Scientist: A tyrosine stands out from a helix at this site on the target, a mycobacterial NlpC/P60 domain-containing protein. Our starting point is a helical minibinder of 81 residues.

The target sequence is MARIAVKAALTRLGRPYVWGPKGPNQFDCSGLVHWAYAQAGITLGPDTYTQIHQGAPVARGHVEAGDLIFPHAGHVMLAISPTECVEAQQSGVPVKISPMPASYVARRPA

The binder starts as QAGGRRLSLPEFIARMPGLAEFFHRNGAPGPGSIMKDPAALREAKRVIRELRPVVSANFADDPEMRRLYLDELDFRWRRVQ

Modelled complex:
Amino acid sequence: MARIAVKAALTRLGRPYVWGPKGPNQFDCSGLVHWAYAQAGITLGPDTYTQIHQGAPVARGHVEAGDLIFPHAGHVMLAISPTECVEAQQSGVPVKISPMPASYVARRPA
Amino acid sequence: QAGGRRLSLPEFIARMPGLAEFFHRNGAPGPGSIMKDPAALREAKRVIRELRPVVSANFADDPEMRRLYLDELDFRWRRVQ
Repeated sequence: MARIAVKAALTRLGRPYVWGPKGPNQFDCSGLVHWAYAQAGITLGPDTYTQIHQGAPVARGHVEAGDLIFPHAGHVMLAISPTECVEAQQSGVPVKISPMPASYVARRPA
Repeated sequence: QAGGRRLSLPEFIARMPGLAEFFHRNGAPGPGSIMKDPAALREAKRVIRELRPVVSANFADDPEMRRLYLDELDFRWRRVQ
């Protein structure tokens, strides 16, 4: 499931950030993660405040591809490895790969 | 008074998308941003100051979630400076 979600999210690199949408061609931060996991048959909540409660806690240092990474309560990224995430960061920044943030909470939805 | 200071956890979580939208409309840099509006800046600062004790109270028994929400408020505080 996580592998399918990660693969799906990576097909969206370069797509525009727009506040509100959940794909397939425009995303906000939680919309990208929601869309990616929908391709794997998993329905996540509509925003970060819901998504942070979905899935098992993941300890720092134990992150795997597919984990949801929350640098704060208002933002979510999708881990593609222990050291990198894919994200829709903010207006003006297309979907991109970013380094794992220095501080975060992680959740494993699948 | 800040009527949201003692919200239940479900009520607080239900209000957070509205908070995020407020900062999106008023705090994001770029074309059409109104964060250079002094009234919007004052309101953003006021909201952040008032919400910190609400976050602390609502997550008193959940230090991980408390840190996560306080980190959001700190992130937004830095953007309105």

Colleague: That tyrosine is target Y49, which meets the binder's first and third helices. Every structure and change in binding we discuss is computed, not measured.

Scientist: The first candidate has F75L and R79K, in the third helix. F75 rests against target H72, and R79 grazes target Q90. Could these mutations cost the binder some grip?

Colleague: No, the predicted grip stays about as before. L75 still meets target H72, so an aromatic ring seems dispensable, while K79 has no steady partner. The starting design remains the current lead.

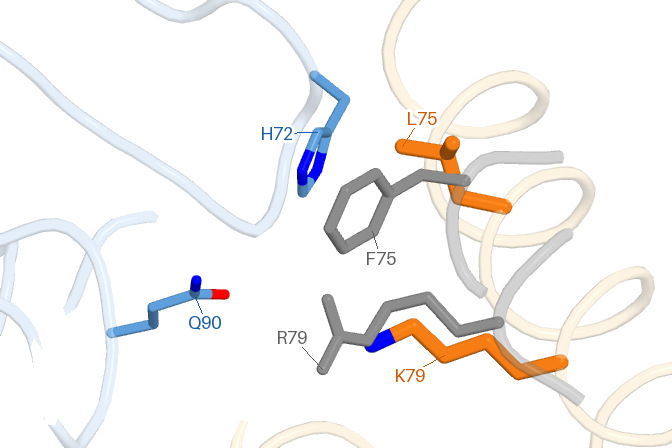
F75L and R79K near target H72 and Q90, with old side chains gray, new ones orange and target residues blue. Each close-up shows one of several predicted models, with close polar atoms joined by dashes; only those that persist from model to model count as bonds in the text.

Scientist: L41, in the second helix, has no steady target contact. Does L41R strengthen the hold?

Colleague: Yes, it strengthens predicted binding, and this becomes the current lead. R41 has no steady contact either, so the interface doesn't explain the gain.

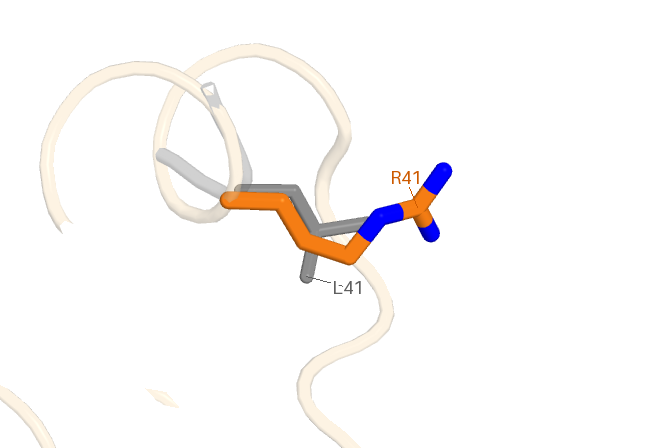
L41R, with no target residue close enough to draw.

Scientist: E21, in the first helix, touches target W19. E72, in the third, lies against target Y49, H72, A73 and G74, hydrogen-bonding to Y49 and the G74 backbone. Do E21R and E72D improve or worsen binding?

Colleague: They worsen it greatly in the prediction. R21 and binder A20 lose target W19. The shorter D72 keeps the bond to target Y49, joined by binder R76, but loses target H72 and G74. Either mutation could be responsible.

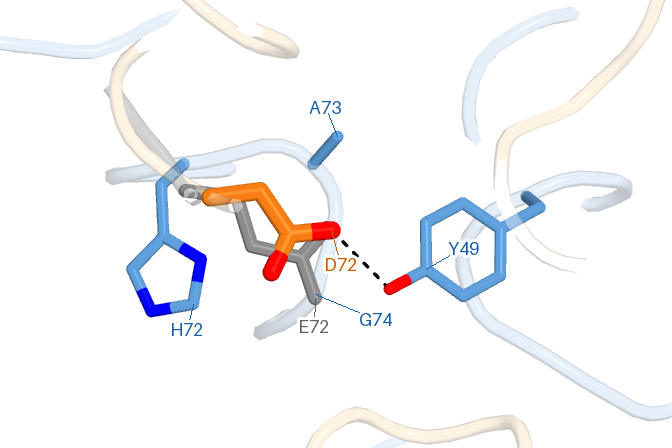
E72D beside target Y49, H72, A73 and G74.

Scientist: Loop residue P31 touches target Q89, and its backbone bonds to target Q90. How would you characterise the impact of P31Y?

Colleague: The modelled bound state is strongly destabilised. Y31 keeps those contacts, but binder E64 loses its salt bridge to target R107. Proline's rigidity may help shape this loop.

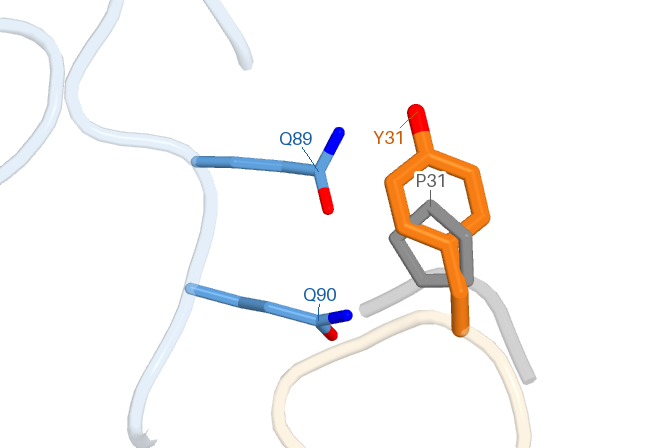
P31Y beside target Q89 and Q90.

Scientist: M16 touches target Y49, M65 touches target I52, and D71 brushes target P71, H72 and S103. Does the M16F, M65F, D71P variant hold on as well?

Colleague: No, it is predicted to hold far less well, with no reliable placement. Proline may disrupt the third helix, and rigid rings may fit poorly where methionines could bend.

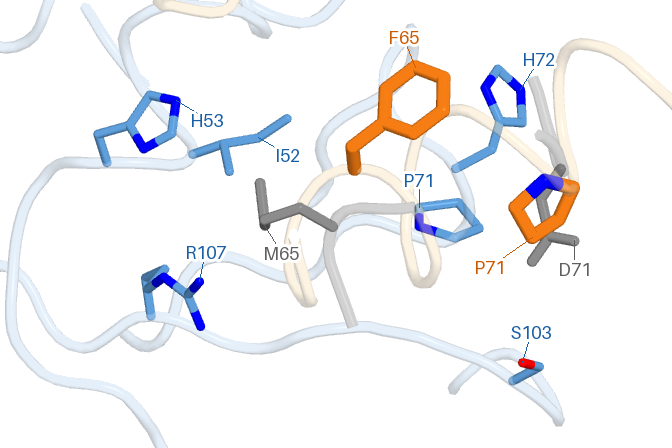
M65F and D71P laid onto the earlier pose, near target I52, H53, P71 and H72.

Scientist: E64 touches target V105 and pairs with target R107, D71 skims the surface, and E72 bonds to target Y49 and G74. Could E64D, D71E and E72T cost some grip?

Colleague: Yes, the predicted grip loosens sharply. D64 and E71 have no steady partners, and T72 reaches only target A73. Shortening both glutamates plausibly pulls polar groups out of range, outweighing new contacts elsewhere.

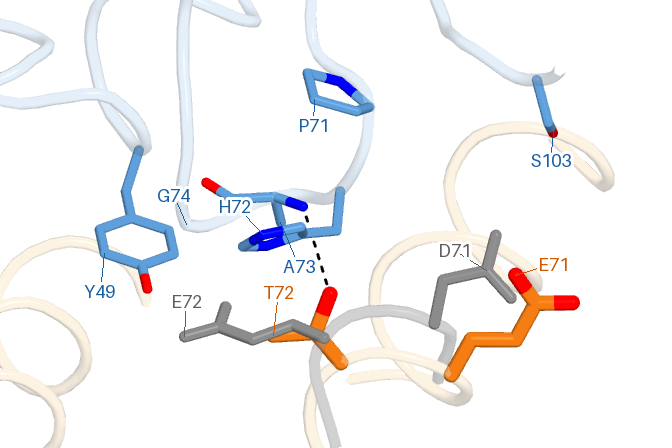
E72T and D71E near target Y49, H72, A73 and G74.

Scientist: M16 meets target Y49, A20 meets target W19, and Y69 lies against target Y49 and A73. Do M16F, A20W and Y69W strengthen the hold?

Colleague: No, predicted binding gets much weaker, and the binder's position becomes uncertain. All three add bulk at existing contacts, so crowding is plausible.

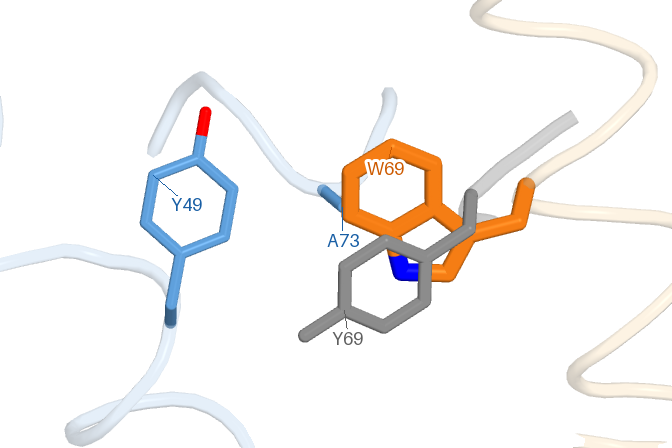
Y69W laid onto the earlier pose, beside target Y49 and A73.

Scientist: Loop residue P29 grazes target Q90. L68, in the third helix, nestles among target I52, F70, H72, A73 and V105, with a backbone hydrogen bond to A73. Do P29E and L68V improve or worsen binding?

Colleague: They worsen predicted binding. The binder sits differently, with V68 against target K7 and E29 lacking a steady partner. Valine branches close to the backbone and may suit this helix and hollow poorly.

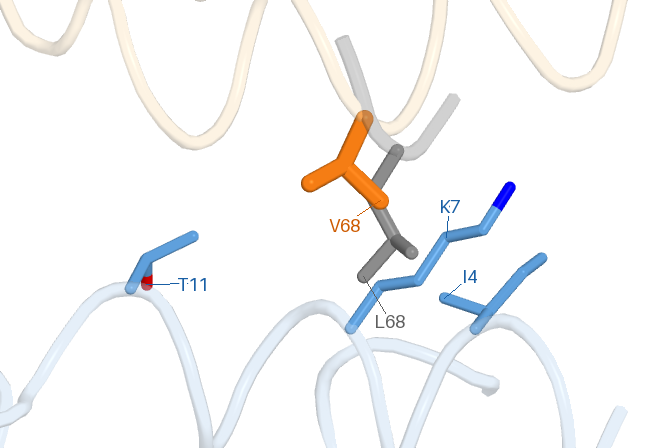
L68V with the old binder laid onto the new pose, near target I4, K7 and T11.

Scientist: Loop residue S33 brushes target Q90, while E72 bonds to target Y49 and G74. What do S33D and E72K do to the bound state?

Colleague: They are predicted to destabilise it severely, leaving no dependable arrangement. Lysine cannot accept hydrogen bonds as glutamate does, which may matter, though S33D could contribute.

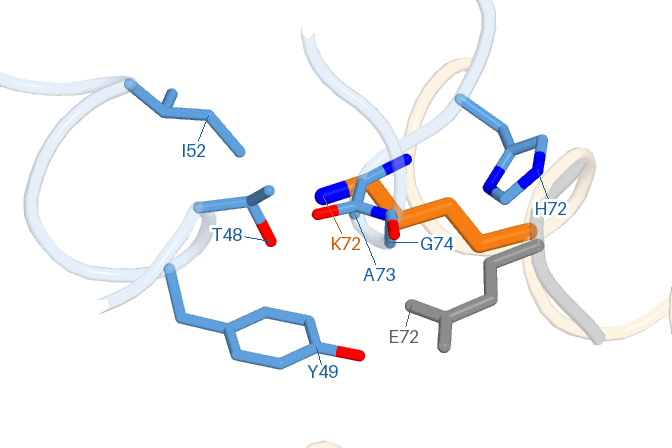
E72K laid onto the earlier pose, near target Y49, H72, A73 and G74.

Scientist: L68 fills that hollow by target I52 and V105. With L68A alone, does the binder hold on as well?

Colleague: No, its predicted hold is far weaker, with no trustworthy placement. This design apparently depends on leucine's nonpolar bulk there.

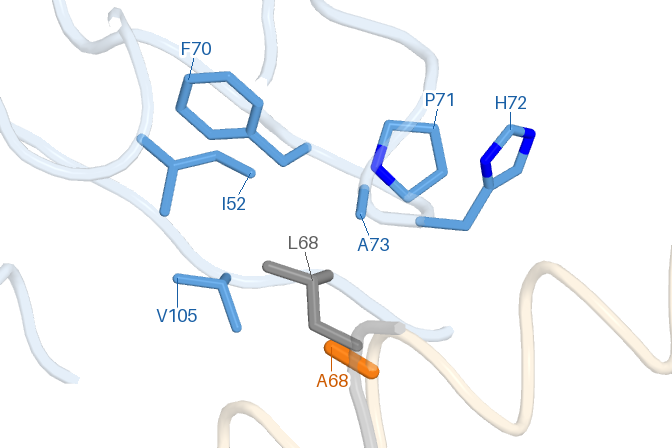
L68A laid onto the earlier pose, among target I52, F70, H72, A73 and V105.

Scientist: H24, in the first helix, touches target W19, and L68 occupies the hollow. Could H24W with L68I cost some grip?

Colleague: Yes, the predicted grip loosens greatly, and no clear binding mode emerges. Isoleucine branches early like valine, so shape may matter, but the larger W24 could equally be responsible.

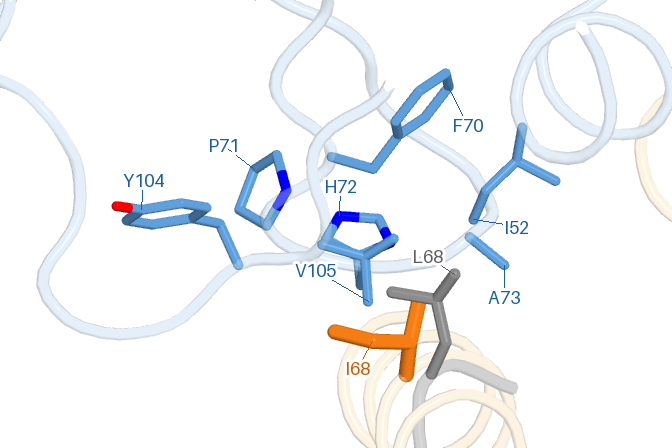
L68I among target I52, F70, H72, A73 and V105.

Scientist: Again take P29, at the edge of target Q90, and L68, in the hollow. Do P29A and L68M strengthen the hold?

Colleague: Yes, predicted binding strengthens, making this the current lead. A29 has no steady contact. M68 keeps the backbone bond and reaches target P71 and Y104, though not F70. Binder Y69 gains a hydrogen bond to target H53, while E64 loses its salt bridge. Flexible methionine may let the helix settle, but P29A could share the credit.

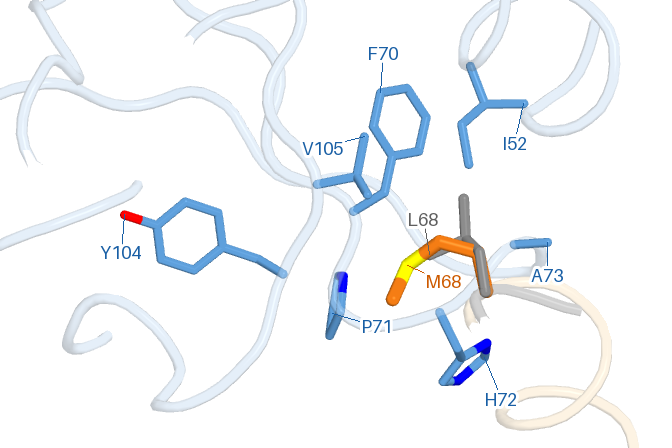
L68M among target I52, P71, A73, Y104 and V105.

Scientist: E64 now touches target V105, E72 retains its bonds, and R76 grazes target Y49 and G74. Do E64K, E72Q and R76K improve or worsen binding?

Colleague: They worsen it greatly in the prediction, with no convincing placement. K64 may repel target R107, and neutral Q72 may make weaker hydrogen bonds.

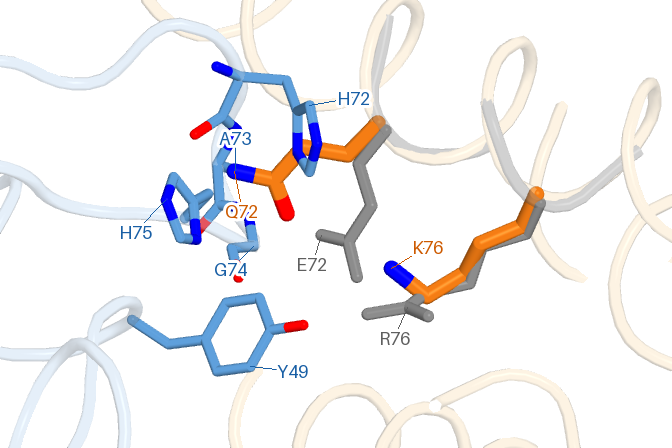
E72Q and R76K laid onto the earlier pose, near target Y49, H72 and G74.

Scientist: How would you characterise E72Y alone, replacing the glutamate bonded to target Y49 and G74?

Colleague: The modelled bound state is about as stable, so the current lead stays. Y72 touches the same residues and bonds to target Y49, though not G74, while other contacts shift. Negative charge is apparently not essential here.

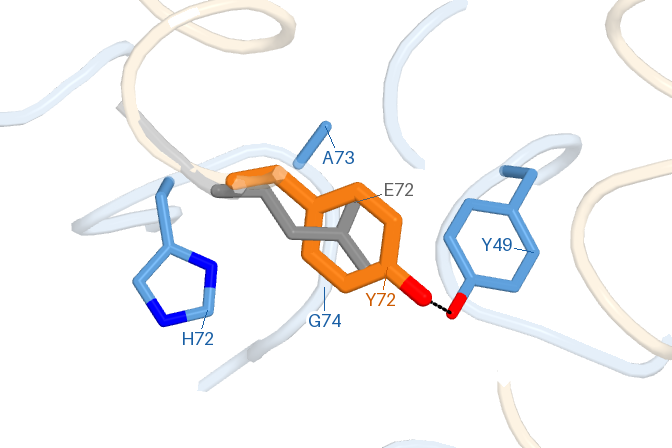
E72Y beside target Y49, H72, A73 and G74.

Scientist: E21 now only brushes target W19. Does the E21N variant hold on as well?

Colleague: No, it is predicted to hold less well. N21 gains a hydrogen bond to target W19, but binder P31 and R67 lose theirs to target Q90 and S103. The local gain may cost a better fit elsewhere.

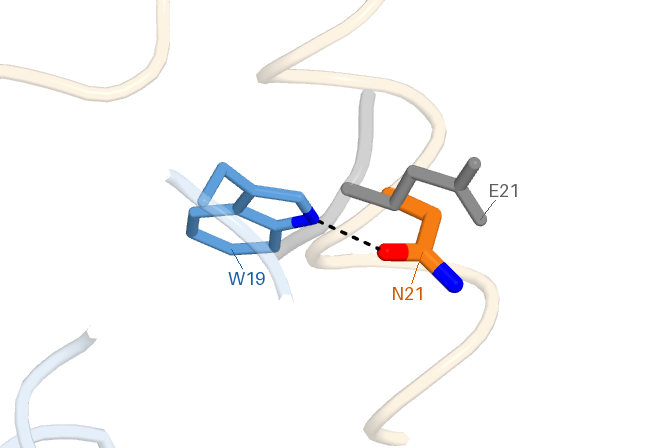
E21N beside target W19.

Scientist: With E21 skimming target W19 and R67 bonded to target S103, could E21P and R67V cost some grip?

Colleague: Yes, the predicted grip loosens drastically, and the placement is unreliable. Proline may distort the first helix, and valine's side chain cannot hydrogen-bond.

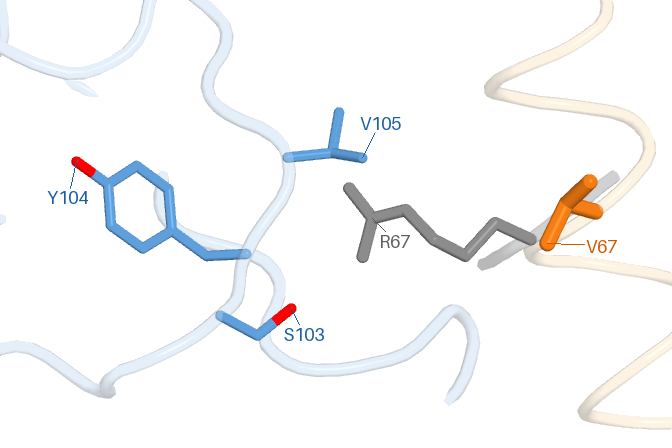
R67V near target S103, Y104 and V105.

Scientist: M65 touches target I52, H53 and V105, and M68 fills the neighbouring hollow. Do M65L and M68A strengthen the hold?

Colleague: No, predicted binding gets much weaker, with no settled position. As with L68A, emptying the hollow may leave this design too little support, though M65L could also hurt.

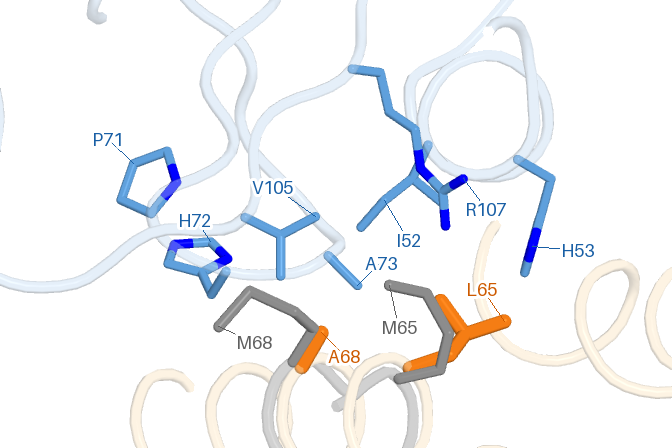
M68A and M65L laid onto the earlier pose, near target I52, H53, A73 and V105.

Scientist: P17, in the first helix, touches target Y49, while S33 now has no steady partner. Do P17L and S33T improve or worsen binding?

Colleague: They improve predicted binding, and this becomes the current lead. L17 touches target D47 and Y49, binder I13 also meets Y49, and T33 just reaches target Q90. Leucine may cover the ring better and regularise the helix, though its effect isn't isolated.

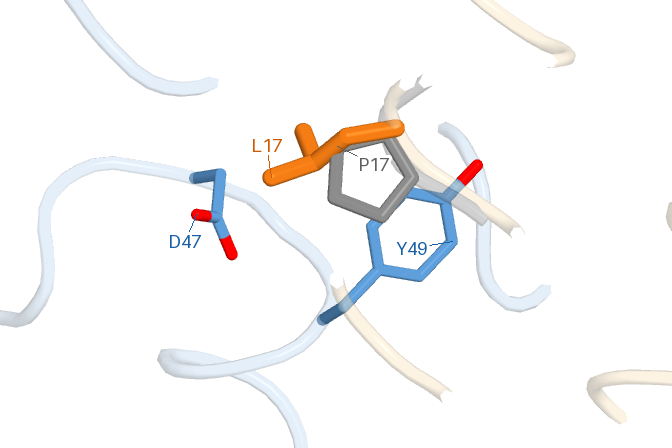
P17L beside target D47 and Y49.

Scientist: M68 sits in the hollow, E72 bonds to target Y49 and G74, and F75 rests on target H72. What do M68A, E72D and F75L do to the bound state?

Colleague: They stabilise it in the prediction, giving a new current lead. A68 touches only target A73, keeping the backbone bond. D72 bonds to both target Y49 and G74, L75 meets target H72, and binder R76 gains a bond to target Y49. A68 and D72 each appeared in much poorer candidates, so context matters. Perhaps shortening these residues together lets the helix sit closer, or L17 supplies support that was missing.

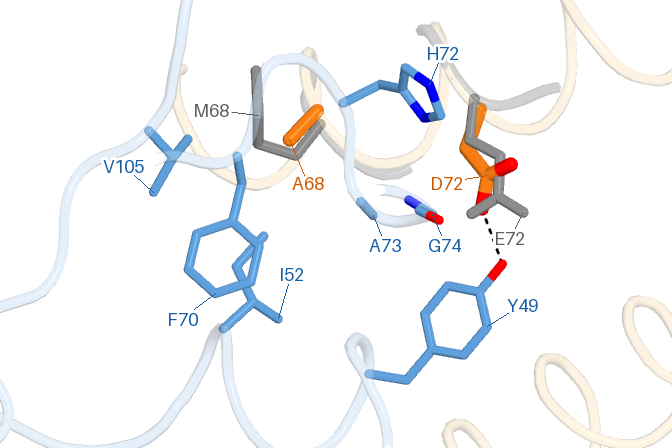
M68A and E72D near target Y49, I52, A73, G74 and V105.

Scientist: Which design is best overall?

Colleague: That one, predicted to bind far better than the start, with a confidently modelled interface. Its net mutations are P17L, P29A, S33T, L41R, L68A, E72D and F75L.

Its sequence is QAGGRRLSLPEFIARMLGLAEFFHRNGAAGPGTIMKDPAARREAKRVIRELRPVVSANFADDPEMRRAYLDDLDLRWRRVQ

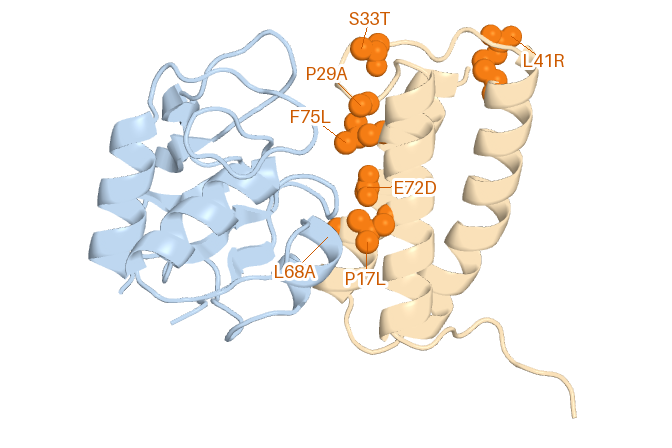
The final complex, with the target pale blue, the binder pale orange and side chains that differ from the start as orange spheres.

Scientist: So what does this target want from a binder?

Colleague: The predictions favor surrounding target Y49 with nonpolar side chains at binder 13, 16 and 17, tyrosine at 69, and hydrogen-bonding partners at 72 and 76. Glutamate or tyrosine serves at 72, as does aspartate in the final setting, where it also bonds to the target G74 backbone.

Binder M65 covers target I52 and H53, Y69 bonds to H53, and leucine or phenylalanine at 75 meets target H72. Binder 68 bonds through its backbone to target A73 and favors leucine or methionine, with alanine succeeding only alongside the later mutations. Binder A20 and H24 lie against target W19, and P31 bonds to target Q90.

The predictions argue against replacing P31 with tyrosine, E21 with asparagine, or shrinking 68 alone. More tentatively, because these came in combinations, avoid new helical prolines, bulkier rings at close contacts, valine or isoleucine at 68, and lysine at 64 or 72.